Student: The target is a bacterial HTH arsR-type domain-containing protein.

Target sequence: MPEEIMLPKTPESYQERAKVMKAMAHPSRLMIVDALEQGEHCVCELTELVGYDISTVSKHLSVLRAAGIVEDQRRGKLVYYRLKVPCVLNFFHCVESVLRARG

Starting antibody Fv: VH: EVQLVESGGGLVQPGRSLRLSCTASGFTSSFTRLSWVRQAPGKGLEWVAEILIYKDITHTEYAESVKGRFTISRDDSKSIVYLQMNSLRTEDTALYYCTRERPPSPGSPPGIHRYIDVWGKGTTVTVSS VL: DIQMTQSPSSVSASVGDRVTITCRASQSISKSLNWYQQKPGKAPKLLIYAASNLESGVPSRFSGSGSGTDFTLTISSLQPEDFASYFCQQSRTSPLTFGGGTKVEME

This is the structural model for those sequences.
Amino acid sequence: MPEEIMLPKTPESYQERAKVMKAMAHPSRLMIVDALEQGEHCVCELTELVGYDISTVSKHLSVLRAAGIVEDQRRGKLVYYRLKVPCVLNFFHCVESVLRARG
Amino acid sequence: EVQLVESGGGLVQPGRSLRLSCTASGFTSSFTRLSWVRQAPGKGLEWVAEILIYKDITHTEYAESVKGRFTISRDDSKSIVYLQMNSLRTEDTALYYCTRERPPSPGSPPGIHRYIDVWGKGTTVTVSS
Amino acid sequence: DIQMTQSPSSVSASVGDRVTITCRASQSISKSLNWYQQKPGKAPKLLIYAASNLESGVPSRFSGSGSGTDFTLTISSLQPEDFASYFCQQSRTSPLTFGGGTKVEME
């Protein structure tokens, strides 16, 4: 029943919106989402990008996946990730505008 | 400095097999993506196959034109990458380059940008009756 | 597979000319497009990655633009060392396909 065109504006709705925002609230997860703009990437590529170990990067990907921001697909021995909802990148442009307006 | 040296090219008849070798040196990253790219005489470049090596994980991909006929592999030392070419056709005639893609990096500049930063000099394969 | 259509196949030009080469992808590749230069008897060399970023050591007379399906390489003032073949390559998905190439020749 959760597949609605637009969520109602209730306290529960804002809790769900906050969960999505919290899922992106980490430097590594922001870097991952940014990298996926260019297309899908395997976990090994994303690990080298972020510069932490593969278990740490996999946990970040799980957080993003659970929030519905990314989705995965196995191809042989590799797991690839892509943006499930590409419009999330529009939020990054807004964040950049906020940063430019500070000070 | 990363260097790639190809060998194993030659003249063969259609339907026969040939194995190319690419000897790699100077690698400093645990992430390695090598590819074979070929160039037919007077023609453009065609990506043929790739091998991605990350720690104990190996992944391969092939161009549709060679899938099922060509196999890319590595030795246990990870210093040599092979291209086994079976059921060769006249259209496989080309200069075969071994290539390496720049690994992803967290800095300077950060990002995943797939492009070839190292090319070998190539080895020639001629498939002719 | 993503097909890359490159045009023109050749261009005759003189030193100082502005040269424009185009590349079209059969489907959107965002900005995942590279340009390579190949001089006779040599392996290709990277000029531009991700549509518009100049590789280190590449002269500023080279520039790239485009997004989606249509991309352009421009040489603002052709120099003698720029007579070569140029290839685009999409880097969004395997197989990483190349355009057919453009030979830039002395008029």
């Amino acid at each position: 029943m959760p597949e609605e065109i637009m969520l109602p504006k209730t306290p529960e709705s804002y809790q769900e919106r906050a969960k999505v925002m919290k899922a992106m609230a980490h430097p590594s997860r922001l870097m991952i989402v940014d990298a996926l703009e260019q297309g899908e990437h395997c976990v090994c590529e994303l690990t080298e990008l972020v510069g932490y170990d593969i278990s740490t990067v996999s946990k970040h990907l799980s957080v993003l996946r659970a929030a519905g921001i990314v989705e995965d697909q196995r191809r042989g021995k590799l797991v690839y990730y892509r943006l499930k909802v590409p419009c999330v990148l529009n939020f990054f442009h807004c964040v950049e505008s906020v940063l430019r307006a500070r000070g | 400095e990363v260097q790639l040296v190809e060998s194993g090219g030659g003249l063969v008849q259609p339907g026969r097999s040939l194995r190319l070798s690419c000897t790699a040196s100077g690698f400093t990253s645990s992430f390695t993506r090598l590819s074979w790219v070929r160039q037919a005489p007077g023609k453009g470049l065609e990506w043929v196959a790739e091998i991605l090596i990350y720690k104990d994980i190996t992944h391969t991909e092939y161009a549709e034109s060679v899938k099922g006929r060509f196999t890319i592999s590595r030795d246990d030392s990870k210093s040599i990458v092979y291209l086994q070419m079976n059921s060769l056709r006249t259209e496989d005639t080309a200069l075969y380059y071994c290539t390496r893609e720049r690994p992803p990096s967290p800095g300077s500049p950060p990002g995943i940008h797939r492009y070839i930063d190292v090319w070998g000099k190539g080895t020639t394969v001629t498939v002719s009756s | 597979d993503i097909q890359m259509t490159q045009s023109p196949s050749s261009v005759s030009a003189s030193v100082g000319d502005r040269v424009t080469i185009t590349c079209r992808a059969s489907q959107s590749i965002s900005k995942s497009l590279n340009w390579y230069q190949q001089k006779p008897g040599k392996a290709p060399k990277l000029l531009i990655y991700a549509a518009s970023n100049l590789e280190s050591g590449v002269p500023s007379r080279f520039s790239g633009s485009g997004s989606g399906t249509d991309f352009t390489l421009t040489i603002s003032s052709l120099q003698p060392e720029d007579f070569a073949s140029y290839f685009c390559q999409q880097s969004r998905t395997s197989p990483l396909t190349f355009g057919g190439g453009t030979k830039v020749e002395m008029e």

All structures and binding outcomes here are computed, not measured.

Numbering sequentially along each chain, light chain (LC) Arg92 touches target Gln38 and hydrogen-bonds to its backbone. Would LC Arg92Phe be expected to raise or lower binding?

Tutor: Raise it, most likely, so this design becomes the parent sequence. LC Phe92 rests against target Gln38 and Gly39, with a backbone hydrogen bond to Glu40. A flat ring probably suits the surface beside glycine. The heavy chain (HC) also gains contacts with target Arg75, Leu78 and Tyr80.

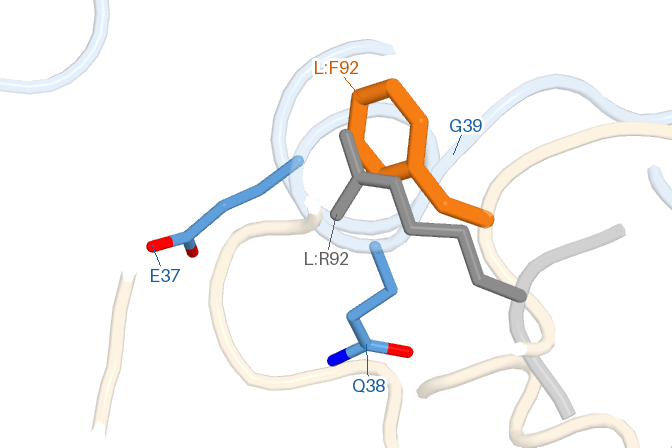
LC Arg92Phe, old side chain gray and new orange, with target Glu37, Gln38 and Gly39 in blue. Each close-up shows one of several predicted models, with close polar atoms joined by dashes; some don't hold up in repeat predictions, and the text doesn't count them.

Student: HC Phe31 touches target Cys44 and Glu45, and HC Arg114 touches target His41. Do HC Phe31Met and Arg114Glu together improve predicted affinity?

Tutor: No, predicted affinity drops sharply, and no reliable pose emerges. An acid near target Glu45 may be repelled, but either change could be responsible.

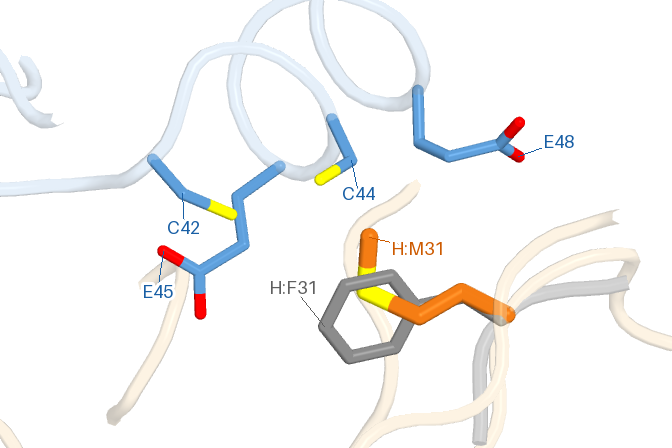
HC Phe31Met with target Cys42, Cys44, Glu45 and Glu48.

Student: HC His113 lies against target Gln38. Is HC His113Tyr expected to hurt binding?

Tutor: No, it's predicted to be essentially neutral. Tyrosine keeps that contact, so either ring seems to serve. The parent sequence stays.

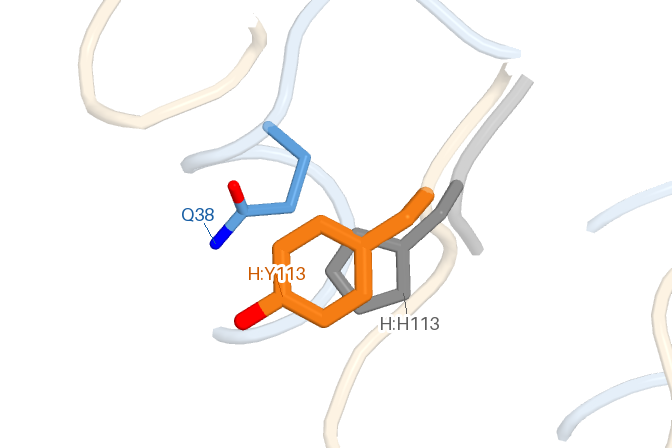
HC His113Tyr with target Gln38.

Student: HC Tyr54 touches target Cys44 and hydrogen-bonds to Glu48. How would a design carrying HC Tyr54Arg fare?

Tutor: Likely far worse than the parent sequence, with its placement uncertain. Despite the nearby acids, a positive charge apparently cannot replace tyrosine's ring and hydroxyl.

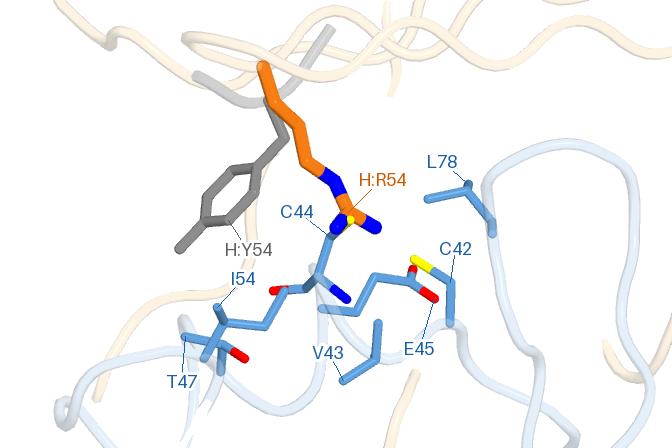
HC Tyr54Arg overlaid on the parent pose, with target residues including Cys44, Glu45 and Thr47.

Student: HC Ile112 nestles among target Ala35, His41, Glu45, Leu46 and Leu49. Is modelled binding worse or better with HC Ile112Ser plus Tyr54Ile?

Tutor: Worse, by prediction. HC Ile54 keeps target Cys44 but loses Glu48. HC Ser112 reaches target Ala35 and Leu49, and its backbone bonds to His41, but Glu45 and Leu46 slip away. Both the lost tyrosine bond and the thinner hydrophobic packing could contribute.

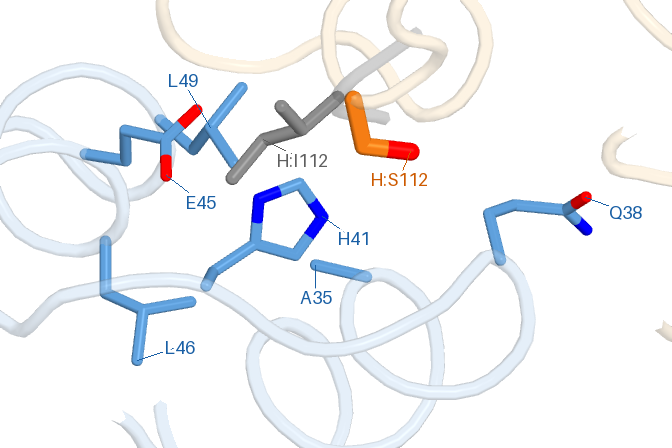
HC Ile112Ser with target Ala35, Gln38, His41, Glu45, Leu46 and Leu49.

Student: Would HC Arg114Tyr alone, replacing the arginine against target His41, be expected to raise or lower binding?

Tutor: Lower it greatly, most likely. No dependable pose is found. With target Glu40 and Glu45 nearby, losing the positive charge is a plausible cause.

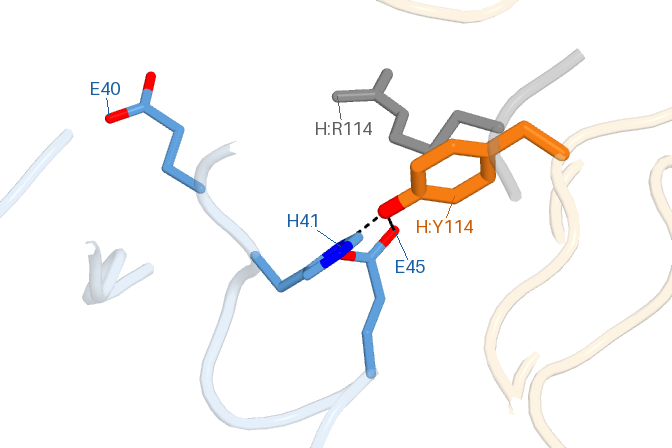
HC Arg114Tyr with target Glu40, His41 and Glu45.

Student: HC Arg33 forms a salt bridge with target Glu45 and a hydrogen bond with Tyr80, while LC Ser32 bonds to target Gln38's backbone. Do HC Arg33Pro and LC Ser32Lys improve computed affinity?

Tutor: No, predicted affinity falls steeply, leaving no trustworthy pose. Proline cannot make arginine's bonds, and lysine may be too long for serine's place, though their effects can't be separated.

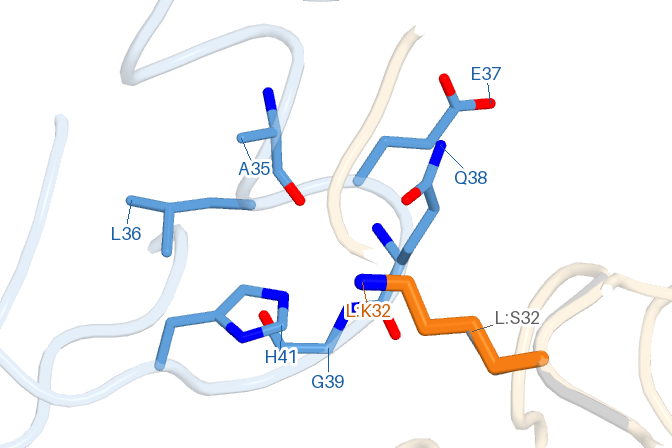
LC Ser32Lys overlaid on the parent pose, with target residues including Glu37, Gln38 and Gly39.

Student: HC His59 touches target Arg75 and Leu78, bonding to Arg75's backbone. Is HC His59Val predicted to hurt binding when paired with HC Arg114Lys, beside target His41?

Tutor: No, the pair is computed to be about neutral and isn't kept. HC Val59 retains only target Leu78, while HC Lys114 forms a salt bridge with target Glu45. Gains and losses elsewhere may also cancel. The result fits a need for positive charge at HC 114.

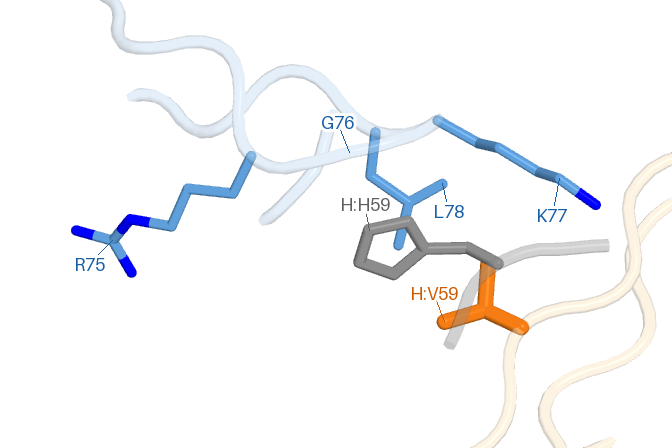
HC His59Val with target Arg75, Gly76, Lys77 and Leu78.

Student: How would a design fare with HC Arg114Ala and LC Phe92Met, replacing the arginine on target His41 and the ring on target Gln38 and Gly39?

Tutor: Likely far worse than the parent sequence, with no convincing pose. Losing the charge may again matter, but so may losing the ring.

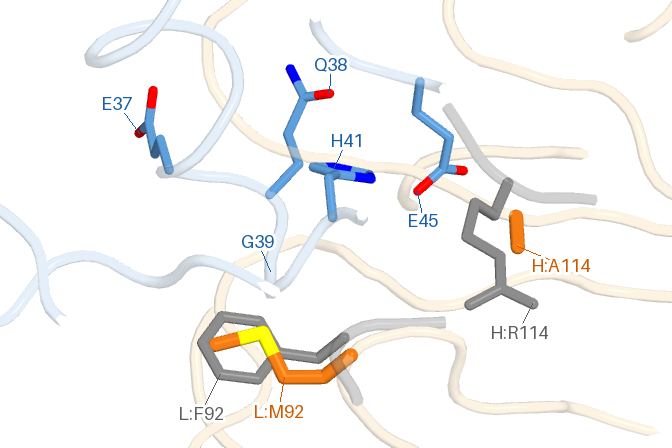
LC Phe92Met and HC Arg114Ala overlaid on the parent pose, with target Glu37, Gln38, Gly39, His41 and Glu45.

Student: HC Ser29 has no steady target contact, and HC Pro106 just grazes target Glu48 and Leu49. Is predicted binding worse or better with HC Ser29Gly and Pro106Arg?

Tutor: Better, as modelled, and both join the parent sequence. HC Arg106 forms a salt bridge with target Glu48, bonds to its backbone, and touches Leu49 and Gly51. HC Gly29 makes no lasting contact. Arginine's reach may help, but glycine could also act through loop shape.

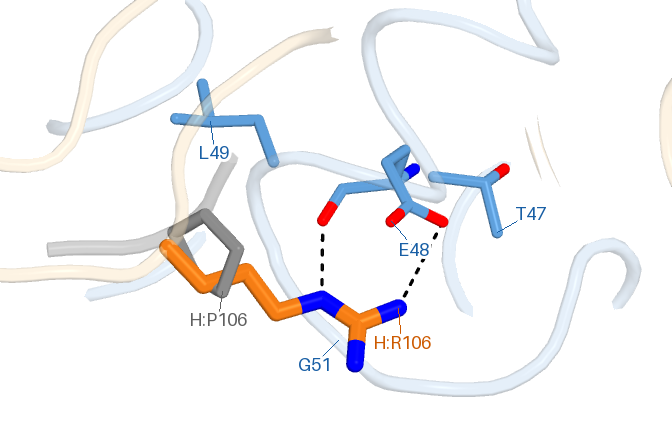
HC Pro106Arg with target Thr47, Glu48, Leu49 and Gly51.

Student: HC His59 rests on target Arg75 and Leu78, and HC Pro110 on target Met31. Would HC His59Asp with Pro110Glu be expected to raise or lower binding?

Tutor: Raise it, most likely, and both are carried forward. HC Asp59 lies along target Gly76, Lys77 and Leu78, hydrogen-bonding to the backbone of the latter two. HC Glu110 has no steady contact, while HC Pro109 picks up target Met31 and Asp34, and HC Arg106 loses contacts with target Glu48. A carboxylate plausibly suits the target loop's backbone amides, though neither change is tested alone.

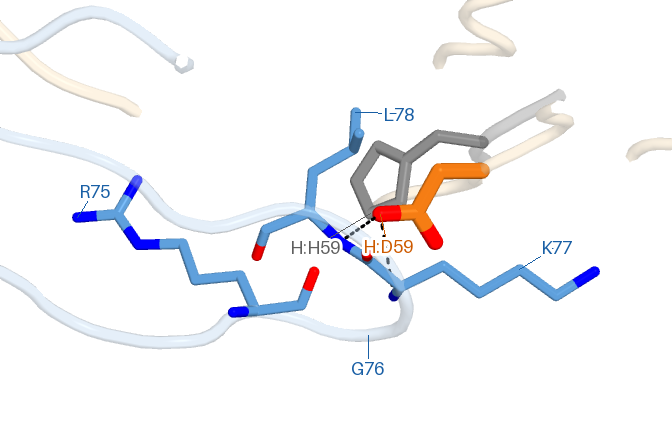
HC His59Asp with target Arg75, Gly76, Lys77 and Leu78.

Student: HC Arg106 now touches target Val50 and Gly51, and HC Glu110 lacks a partner. Do HC Arg106Pro and Glu110Ala improve modelled affinity?

Tutor: No, predicted affinity is steady, so the parent sequence stands. HC Pro106 only brushes target Glu48 and Leu49, as HC Ala110 does target Gln38. Neither charged side chain seems essential, which indirectly points to HC Asp59 for the previous gain.

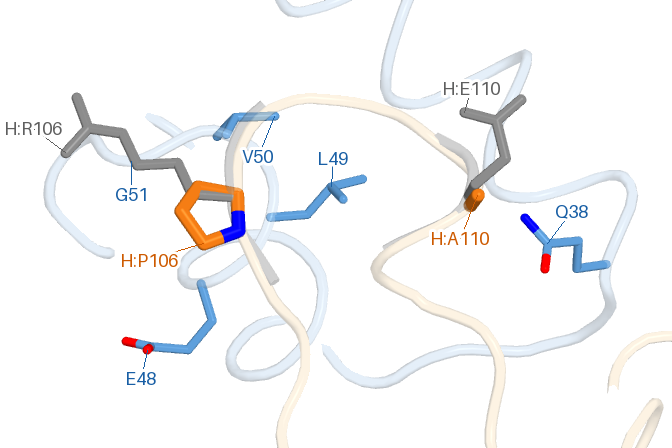
HC Arg106Pro and Glu110Ala with target Gln38, Glu48, Leu49, Val50 and Gly51.

Student: HC Gly111 scarcely reaches target Leu49. Is HC Gly111Phe expected to hurt binding?

Tutor: Yes, predicted binding suffers. The ring finds no steady partner, HC Ile112 loses target Gln38, and LC Ser30 loses target Glu37. Glycine may allow a loop shape that phenylalanine disfavors.

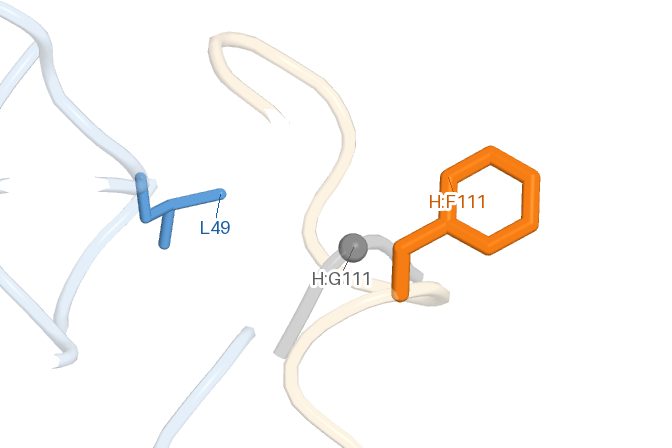
HC Gly111Phe with target Leu49.

Student: HC Leu52 sits against target Cys44 and Leu78. How would a design with HC Leu52Tyr fare?

Tutor: Likely far worse than the parent sequence. Tyrosine keeps both contacts and adds target Cys42, but HC Phe31 loses target Cys44 and HC Ile57 loses target Leu78. The ring may crowd its neighbors, although the contacts don't fully explain so large a drop.

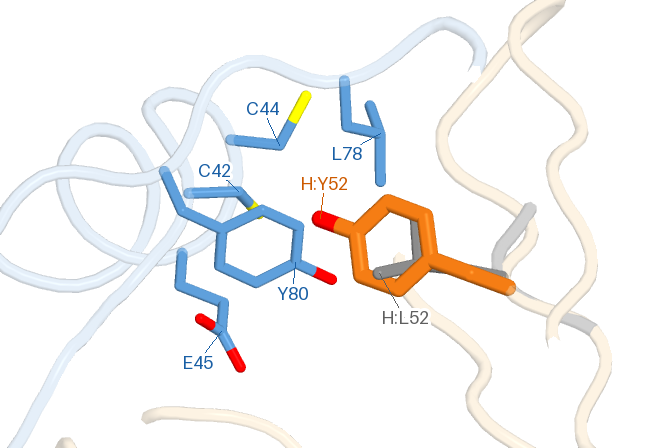
HC Leu52Tyr with target Cys42, Cys44, Glu45, Leu78 and Tyr80.

Student: HC Phe31 covers target Cys44, Glu45 and Glu48. Is computed binding worse or better with HC Phe31Trp?

Tutor: Worse, the prediction says. HC Trp31 keeps both glutamates but loses target Cys44, and HC Asp59 loses target Gly76. The larger ring probably fits less snugly, despite new hydrogen bonds elsewhere.

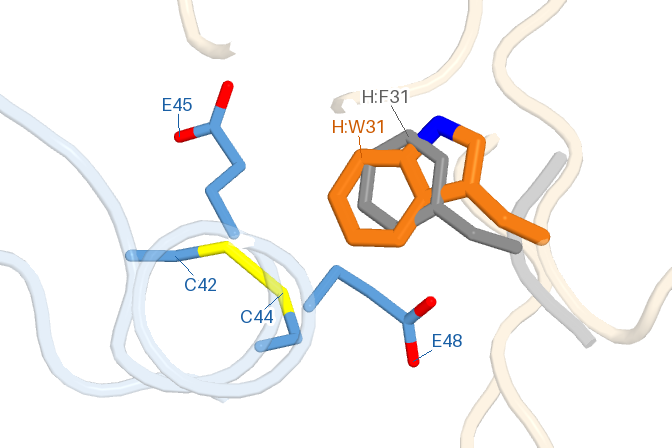
HC Phe31Trp with target Cys42, Cys44, Glu45 and Glu48.

Student: Which design ranks best overall?

Tutor: The one carrying LC Arg92Phe with HC Ser29Gly, His59Asp, Pro106Arg and Pro110Glu, predicted to bind far better than the start.

Its sequence: VH: EVQLVESGGGLVQPGRSLRLSCTASGFTGSFTRLSWVRQAPGKGLEWVAEILIYKDITDTEYAESVKGRFTISRDDSKSIVYLQMNSLRTEDTALYYCTRERPPSRGSPEGIHRYIDVWGKGTTVTVSS VL: DIQMTQSPSSVSASVGDRVTITCRASQSISKSLNWYQQKPGKAPKLLIYAASNLESGVPSRFSGSGSGTDFTLTISSLQPEDFASYFCQQSFTSPLTFGGGTKVEME

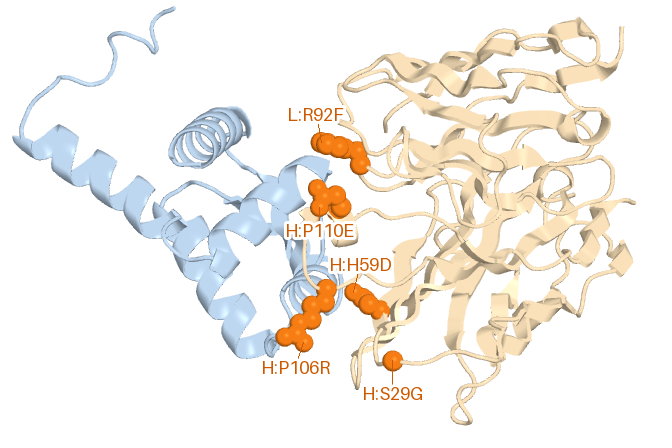
The final complex, target pale blue and binder pale orange, with side chains that differ from the start as orange spheres.

Student: What does this target want from a binder?

Tutor: The predictions favor close packing around target Cys44, Glu45 and Glu48, with phenylalanine at HC 31, leucine at HC 52 and a hydrogen-bonding tyrosine at HC 54. They also favor positive charge at HC 114 and phenylalanine at LC 92, over target Gln38 and Gly39.

With less certainty, since the evidence comes from paired changes, they favor HC Arg33 against target Glu45, hydrophobic HC Ile112 by target Leu46 and Leu49, small polar LC Ser32 by target Gln38, and HC Asp59 on the backbone of target Lys77 and Leu78.

They argue against bulkier rings at HC 31, 52 and 111, replacing HC Tyr54, and removing or reversing the charge at HC 114.